Client: The target is the crAss001_48 related protein from Limosilactobacillus: MADTLNELNEKLRSGNYHLIKEDYALHDDVEEYVFHLQREDLGSRLLKLQAEKMRLQNEANRLHAFLITSECNMLSQEEQYLLGHQWNVMNDYLNTLKKRIKLIKEKLQ

The starting antibody Fv, numbered sequentially along each chain, is: VH: EVQLVESGGGLVQPGGSLRLSCAASGFTISNYFIHWVRQAPGKGLEWVARIDVSNGDTRYADSVKGRFTISADTSKNTAYLQMNSLRAEDTAVYYCSRGGGEIGLIPAVWGQGTLVTVSS VL: DIQMTQSPSSLSASVGDRVTITCRASQDIFSLLAWYQQKPGKAPKLLIYSATNLESGVPSRFSGSRSGTDFTLTISSLQPEDFATYYCQQIYKLPFTFGQGTKVEIK

A model of the two together, with the target as the first chain:
């Protein structure tokens, strides 16, 4: 009993499962709780990472388009530096996402 | 089969005009940046102009501002470079280029170029 | 304008050699740099974008790196088809200037 409850808790904390349904029933003096967990497979993880990469790439492209504007050129040198640096940090994040996506794709085939 | 094909180059006298075309196939130009880049004979590459086809925003190198106009006609899937008041130093092969899929501002897909010769 | 200075302007190398081409920006451009290959009579071909990212279909012997305003294109083992002129381009600020080019010739 205690081991089963610990296993449920560890699965929920792992990030490999998510709760999709909870059921409750009362039968005489017994309360029944049923938790339906769905395991996140590599395919589902791949789709989530690809979506995250797409969203981040779109934001990086918006920032890049702003960097070339006259409005950006009118900002202080410190502000322009921070925006360019922000783009560079986003680019590093995108590169990490690409590598993680590649590793998952290799495991799937 | 994404392609860009330039046309409209030729021999023209100083002070003359030409209109270059960049016909796109295999994609719709509506959501892309289109660049013009030129290369004088035996020389390096020089960025000339860019249009954001999605909103019509245009930008030019200082060497061509006021003389060249970049435009796009989405119904014909074609970009244009109108070149006026041509000078000898405008002699070059003119390439059009589409921005890349991930980084839209980077000239990633290139046509084969069209030669413009400005000579008296 | 941001000046992009390539070096060397030309080099001779043998098949199998490791080749390094450098490009220096006159100011900080972050990683907003691209590398192109151009063969005689042909349009430029994008090799590397954002300083380090290999364009799809480009052989893995090509790589790019950045240290401050210094950028490097490396060909780990030169192949016969790699004899060409190479250009860098900054895409941080208008105008999007190119380097002067580096011609790689067969020894």
């Amino acid at each position: 009993m205690a081991d089963t409850l610990n296993e449920l808790n560890e699965k929920l904390r792992s990030g490999n499962y998510h709760l999709i349904k909870e059921d409750y029933a009362l039968h005489d003096d017994v309360e029944e709780y049923v938790f339906h967990l769905q395991r996140e497979d590599l395919g589902s993880r791949l789709l989530k990472l690809q979506a995250e990469k797409m969203r981040l790439q779109n934001e990086a492209n918006r920032l890049h388009a702003f960097l070339i504007t006259s409005e950006c050129n009118m900002l202080s040198q410190e502000e322009q530096y921070l925006l360019g640096h922000q783009w560079n940090v986003m680019n590093d994040y995108l590169n990490t996402l690409k590598k993680r996506i590649k590793l998952i794709k290799e495991k799937l085939q | 089969e994404v392609q860009l094909v330039e046309s409209g180059g030729g021999l023209v006298q100083p002070g003359g005009s030409l209109r270059l075309s960049c016909a796109a196939s295999g994609f719709t130009i509506s959501n892309y940046f289109i660049h013009w880049v030129r290369q004088a004979p035996g020389k390096g590459l020089e960025w000339v102009a860019r249009i954001d086809v999605s909103n019509g925003d245009t930008r030019y190198a200082d060497s061509v501002k006021g003389r060249f106009t970049i435009s796009a006609d989405t119904s014909k899937n074609t970009a244009y470079l109108q070149m006026n008041s041509l000078r000898a130093e405008d002699t070059a092969v003119y390439y059009c280029s589409r921005g890349g899929g991930e980084i839209g501002l980077i000239p990633a897909v290139w046509g084969q170029g069209t030669l413009v010769t400005v000579s008296s | 304008d941001i000046q992009m200075t390539q070096s060397p302007s030309s080099l001779s190398a043998s098949v199998g050699d490791r080749v390094t081409i450098t490009c220096r920006a006159s100011q900080d451009i972050f990683s907003l740099l691209a590398w192109y290959q151009q063969k005689p009579g042909k349009a430029p071909k994008l090799l590397i974008y954002s300083a380090t990212n290999l364009e799809s279909g480009v052989p893995s012997r090509f790589s790019g790196s950045r240290s401050g305003t210094d950028f490097t294109l490396t060909i780990s083992s030169l192949q016969p088809e790699d004899f060409a002129t190479y250009y860098c381009q900054q895409i941080y600020k208008l105008p999007f200037t190119f380097g002067q080019g580096t011609k790689v010739e067969i020894k």

Consultant: All structures and binding effects here come from computer prediction, not laboratory measurement.

Client: What happens with HC Leu105→Thr in CDR-H3 and LC Leu32→Tyr in CDR-L1?

Consultant: Predicted affinity falls sharply, and no reliable pose emerges. Both leucines originally lie against target His64, with HC Leu105 also reaching Ile68 and LC Leu32 reaching Trp87. A small polar threonine or a bulky tyrosine could disturb that snug packing.

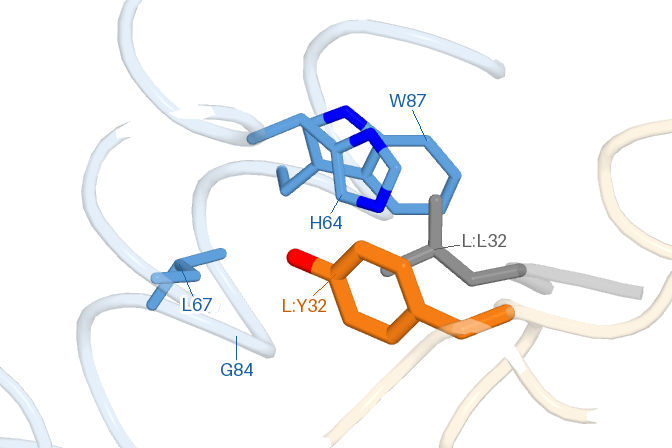
LC Leu32→Tyr near target His64, Leu67 and Trp87, with the old side chain gray, the new orange and target residues blue. These views use one predicted model apiece and draw its polar contacts as dashes; the description keeps to bonds found in a majority of the models.

Client: And LC Phe30→Leu with Ser31→Gln, both in CDR-L1?

Consultant: This variant ranks far worse, with its placement uncertain. In the baseline, Phe30 covers target Tyr81, Gly84, His85 and Asn88, while Ser31 rests on Trp87 and hydrogen-bonds to Asn88. Leucine offers less flat surface, and glutamine may be too long.

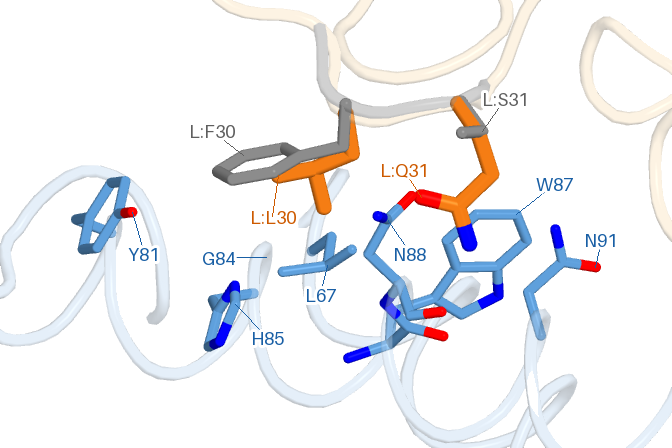
LC Phe30→Leu and Ser31→Gln overlaid on the baseline pose, near target Tyr81, Trp87 and Asn88.

Client: How about HC Arg59→Lys in CDR-H2 and Leu105→Met, plus LC Ser31→Gly and Tyr92→Arg in CDR-L3?

Consultant: It is a much poorer predicted binder. Met105 adds target Ala65, and Arg92 trades packing on Leu67 for hydrogen bonds to its backbone, Asn73 and Gln80. Lys59 gives up only glancing contacts. But Gly31 loses the bonds to target Asn88, and LC Phe30 slips off His85 and Asn88, which may outweigh the gains.

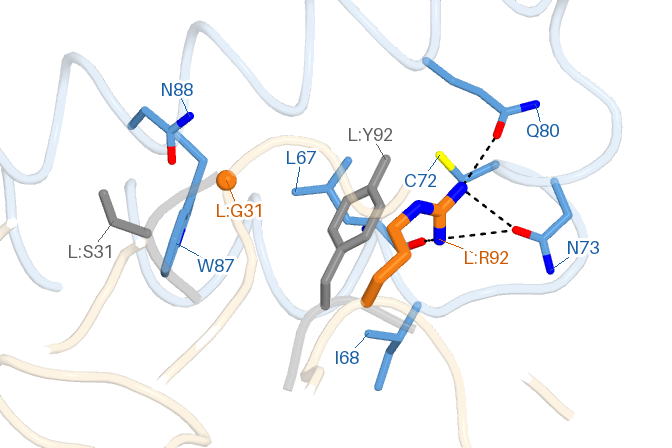
LC Tyr92→Arg and Ser31→Gly near target Leu67, Asn73, Gln80 and Asn88.

Client: What about HC Thr28→Ser and Phe33→Tyr in CDR-H1?

Consultant: Predicted affinity rises, and this becomes the baseline. Neither original residue holds the target steadily, nor does Ser28, and Tyr33 only brushes target Ala65. The contacts hardly explain the gain.

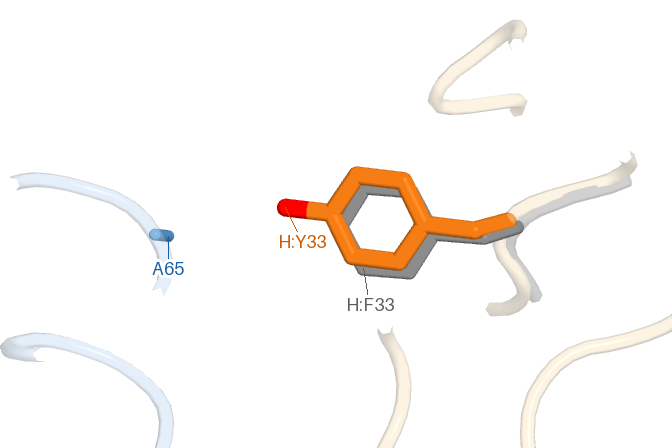
HC Phe33→Tyr beside target Ala65.

Client: And HC Tyr32→Trp alone, in the same loop?

Consultant: The predicted effect is strongly negative, leaving no dependable pose. Tyr32 has no lasting target contact to lose. The larger ring might disturb neighboring loops, but that is a guess.

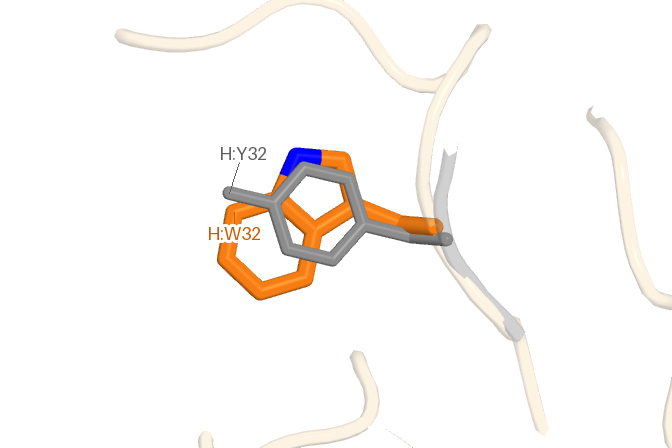
HC Tyr32→Trp overlaid on the baseline pose, with no target residue close enough to show.

Client: What of LC Leu32→Phe with Phe96→Val in CDR-L3?

Consultant: That ranks worse. Phe32 keeps target His64 and Trp87 and adds Leu67, but LC Ser31 stops packing on Trp87. The shorter Val96 no longer reaches target Ile68. Either loss could matter.

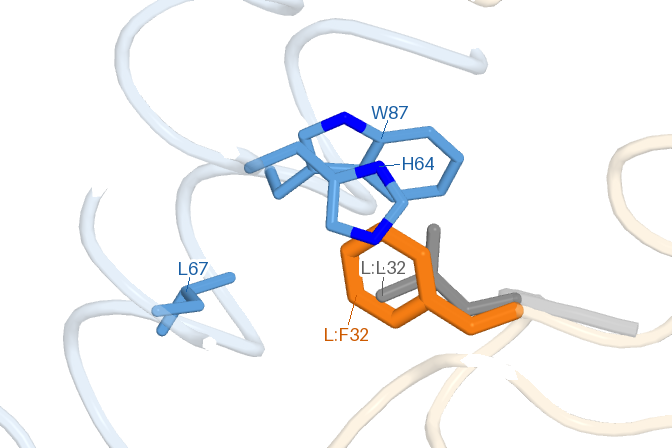
LC Leu32→Phe among target His64, Leu67 and Trp87.

Client: Suppose we combine HC Gly104→Glu in CDR-H3 with LC Asp28→Phe in CDR-L1, framework Tyr49→Trp and Phe96→Leu?

Consultant: Predicted affinity falls steeply, and the pose is unresolved. Gly104 and Asp28 only graze target Asn61 and Tyr81, respectively. Tyr49 hydrogen-bonds to target Lys98 and Phe96 packs on Ile68, so removing the hydroxyl and shrinking the ring are both suspects.

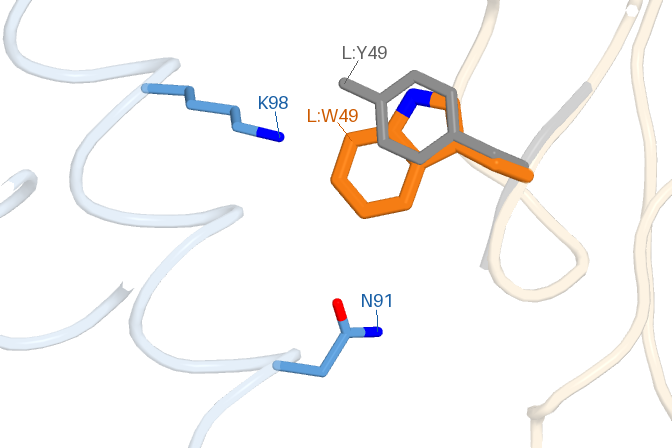
LC Tyr49→Trp overlaid on the baseline pose, near target Asn91 and Lys98.

Client: How does HC Gly104→Leu fare with LC Asn53→Trp in CDR-L2, plus Ile91→Met and Leu94→Phe in CDR-L3?

Consultant: It is a poorer predicted binder. Leu104 packs on target Asn61, and Trp53 exchanges a hydrogen bond to target Asn95 for one to target Asn91, plus broader packing that includes Lys98. Phe94 keeps target Ile68. However, Met91 loses packing on target His64, and HC Glu102 loses its salt bridge to Lys98, possibly displaced by the tryptophan.

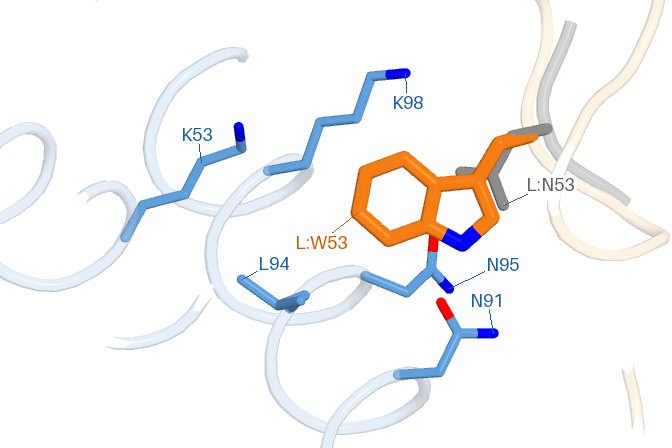
LC Asn53→Trp near target Asn91, Leu94, Asn95 and Lys98.

Client: And HC Ile103→Thr in CDR-H3 with LC Asp28→Trp, Thr52→Tyr in CDR-L2 and Asn53→Glu?

Consultant: The predicted effect is negative. Thr103 and Tyr52 shed faint contacts, and Trp28 still just skims target Tyr81. Glu53 replaces the hydrogen bond to target Asn95 with packing and forms a salt bridge to Lys98. Meanwhile HC Glu102 loses Lys98, Gln57 and Asn61, so the two glutamates may compete for one lysine.

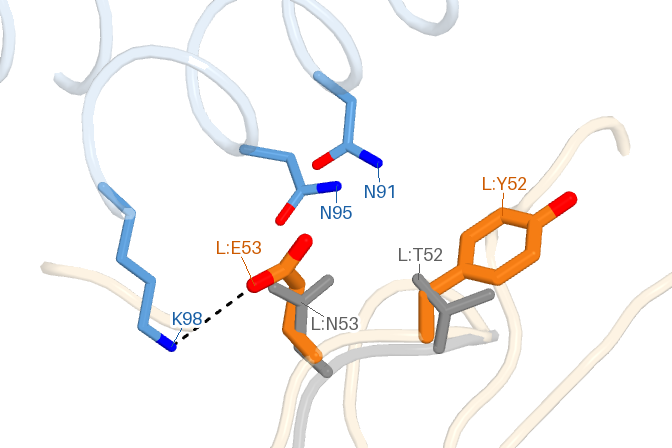
LC Asn53→Glu and Thr52→Tyr near target Asn91, Asn95 and Lys98.

Client: What comes of HC Arg59→Glu with LC Ser31→Arg?

Consultant: The variant ranks far worse and has no trustworthy pose. Arg59 only skirts target Ile68, Thr69 and Ser70. A long arginine probably fits badly where Ser31 nestles against target Trp87 and Asn88, though the charge reversal at HC 59 could contribute.

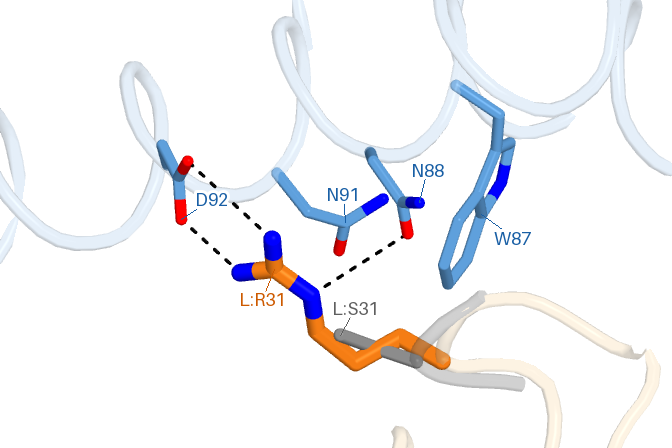
LC Ser31→Arg near target Trp87, Asn88 and Asp92.

Client: And LC Tyr49→Asp by itself?

Consultant: Predicted affinity falls a long way, with no settled pose. Tyr49 hydrogen-bonds to target Lys98. Aspartate has the complementary charge, but probably lacks the reach, and the ring may also support the antibody's own loops.

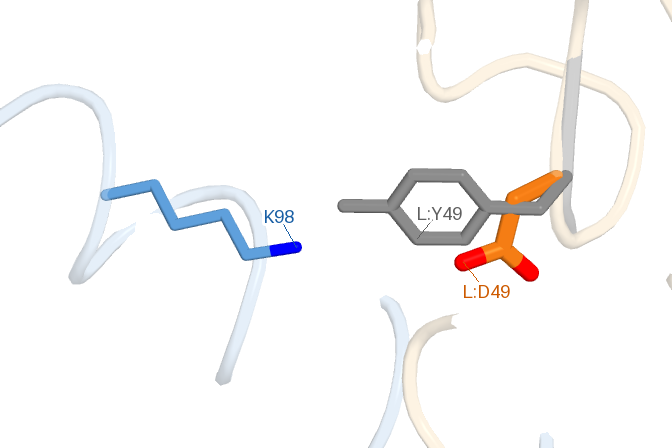
LC Tyr49→Asp overlaid on the baseline pose, near target Lys98.

Client: What about HC Glu102→His and Ile103→Ser in CDR-H3, with LC Ser31→Leu and Tyr49→Glu?

Consultant: This is a far poorer predicted binder, with no convincing placement. Glu102 forms salt bridges to target Lys53 and Lys98, which a mostly neutral histidine is unlikely to replace. The side-chain hydrogen bonds of Ser31 and Tyr49 are also at stake, as are Ile103's light contacts, so blame cannot be assigned.

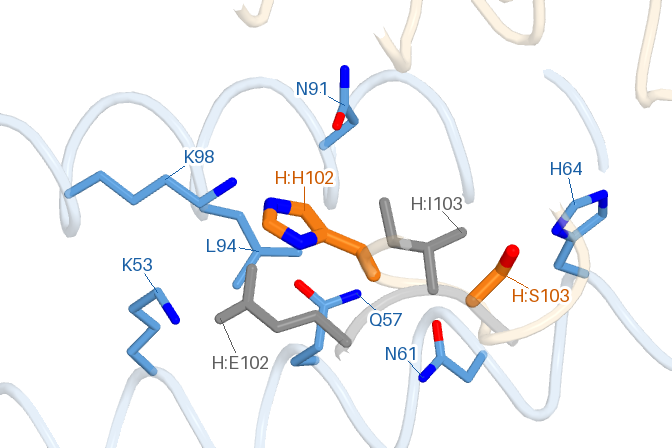
HC Glu102→His and Ile103→Ser overlaid on the baseline pose, near target Lys53, Asn61 and Lys98.

Client: How does LC Ile91→Asn do alone?

Consultant: It ranks better and becomes the baseline. Like isoleucine, the asparagine packs on target His64 and hydrogen-bonds to it through the backbone. LC Ser50 gains packing on target Trp87, while LC Phe96 loses Ile68. A subtle repositioning may help, but the contacts give no clear reason.

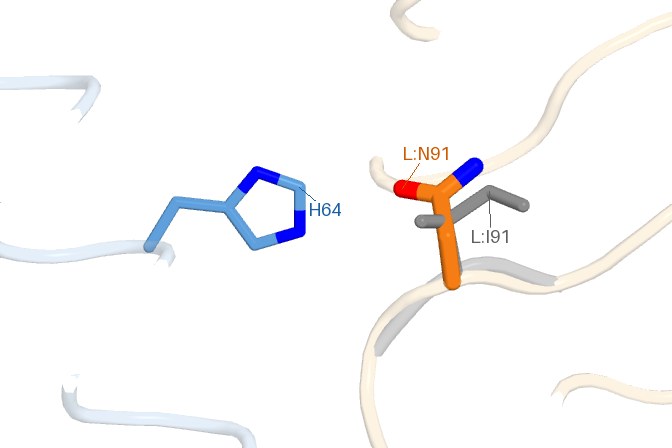
LC Ile91→Asn beside target His64.

Client: And HC Tyr33→Lys with LC Ser31→Asn, Leu32→Tyr and Asn53→Asp?

Consultant: The predicted effect is heavily negative, and the pose is in doubt. Tyr33 lightly touches target Ala65, and Asn53 bonds to Asn95. Enlarging both Ser31 and Leu32 may crowd target Trp87, although the two new charges could also matter.

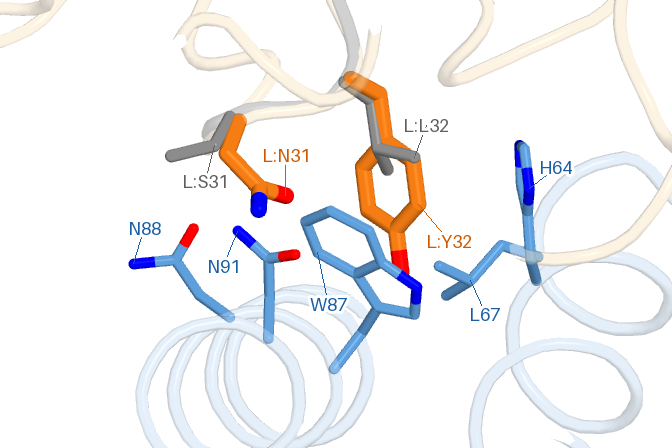
LC Leu32→Tyr and Ser31→Asn overlaid on the baseline pose, near target His64, Trp87 and Asn88.

Client: What happens with HC Tyr32→Trp, Gly104→Pro and Ile106→Val in CDR-H3, plus LC Leu33→Phe in CDR-L1?

Consultant: Predicted affinity rises, making this the baseline. Pro104 packs on target Asn61, which glycine only grazed, and may stiffen the loop. Val106 brushes target His64 as isoleucine did, while Trp32 and Phe33 make no steady target contact. HC Glu102's packing on Gln57 and LC Ser50's on Trp87 disappear. No swap can take sole credit, and Trp32, so costly alone, evidently depends on context.

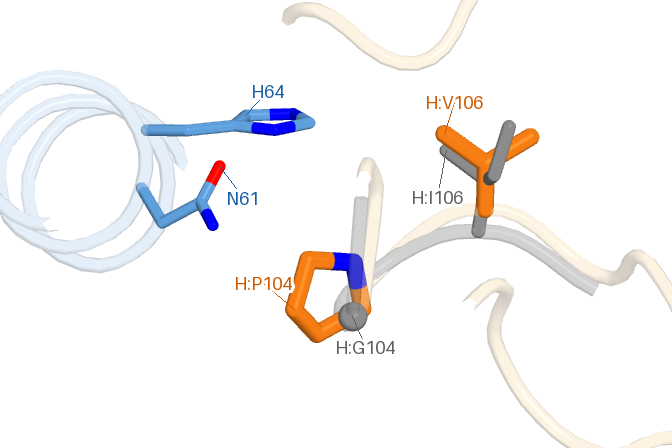
HC Gly104→Pro and Ile106→Val near target Asn61 and His64.

Client: And LC Asn91→Val?

Consultant: Predicted affinity is essentially unchanged, so the baseline keeps asparagine. Valine retains both the packing and the backbone bond to target His64. This suggests that compact size matters more here than polarity.

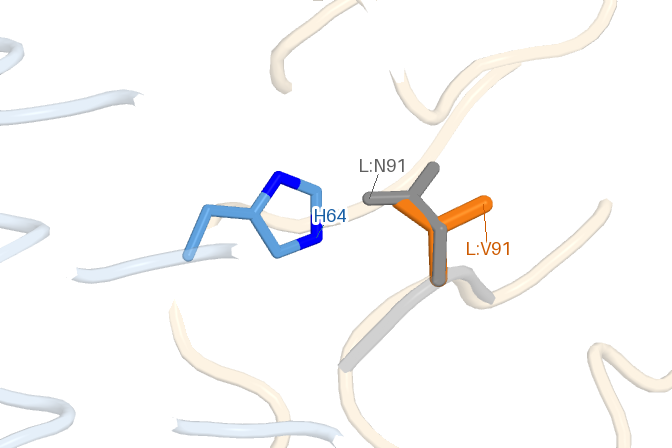
LC Asn91→Val beside target His64.

Client: What about LC Leu32→Glu with Leu94→Trp?

Consultant: It ranks much worse, without a credible pose. Glutamate would put a charge where Leu32 packs against target His64 and Trp87, and tryptophan may be too large for Leu94's place on target Ile68.

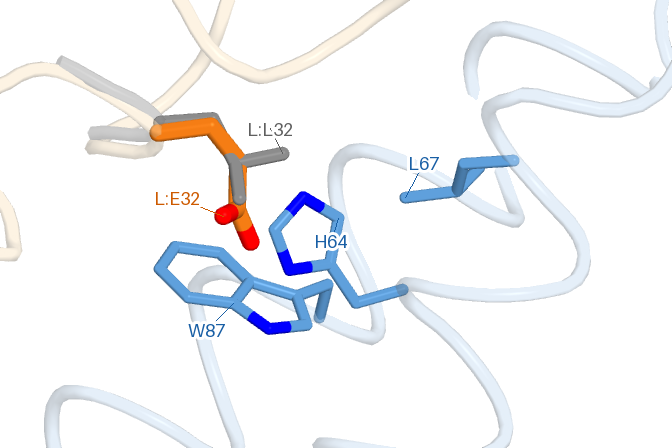
LC Leu32→Glu overlaid on the baseline pose, near target His64, Leu67 and Trp87.

Client: Which design comes out best overall?

Consultant: The one carrying HC Thr28→Ser, Tyr32→Trp, Phe33→Tyr, Gly104→Pro and Ile106→Val, with LC Leu33→Phe and Ile91→Asn. It is a far better predicted binder than the start, with a confidently modelled interface: VH: EVQLVESGGGLVQPGGSLRLSCAASGFSISNWYIHWVRQAPGKGLEWVARIDVSNGDTRYADSVKGRFTISADTSKNTAYLQMNSLRAEDTAVYYCSRGGGEIPLVPAVWGQGTLVTVSS VL: DIQMTQSPSSLSASVGDRVTITCRASQDIFSLFAWYQQKPGKAPKLLIYSATNLESGVPSRFSGSRSGTDFTLTISSLQPEDFATYYCQQNYKLPFTFGQGTKVEIK

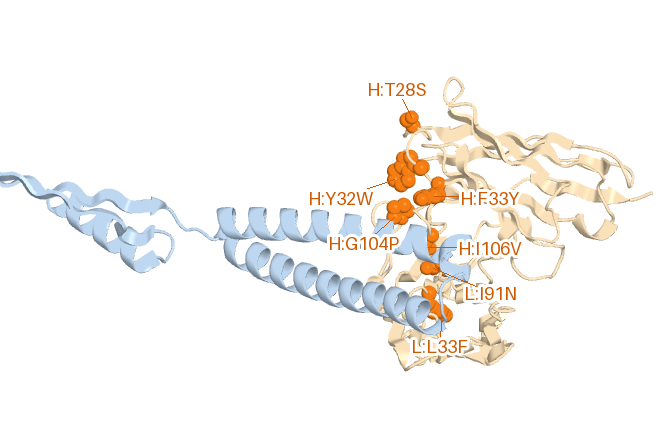
The whole final complex, target pale blue and binder pale orange, with side chains that differ from the start as orange spheres.

Client: So what does this target want from a binder?

Consultant: The predictions favor nonpolar packing across the helical patch of target His64, Leu67, Ile68 and Trp87, supplied by HC Leu105 and LC Leu32, Tyr92, Leu94 and Phe96. A compact residue suits LC 91 beside His64, and the best design has proline at HC 104 against Asn61.

Around that patch, they favor an acid at HC 102 for target Lys53 and Lys98, an aromatic ring at LC 30 over Tyr81 and His85, and a small hydrogen-bonding serine at LC 31 for Asn88. LC Asn53 bonds to target Asn95, and LC Lys93 to Asn73 and Gln80.

They argue against replacing LC Tyr49, even though its bond to Lys98 is absent from the final model. With less certainty, since these swaps only come in combinations, they also disfavor replacing LC Ser31, adding bulk or charge at LC 32, and anything that pulls HC Glu102 off Lys98. Extra contacts do not appear to repay the loss of these established ones.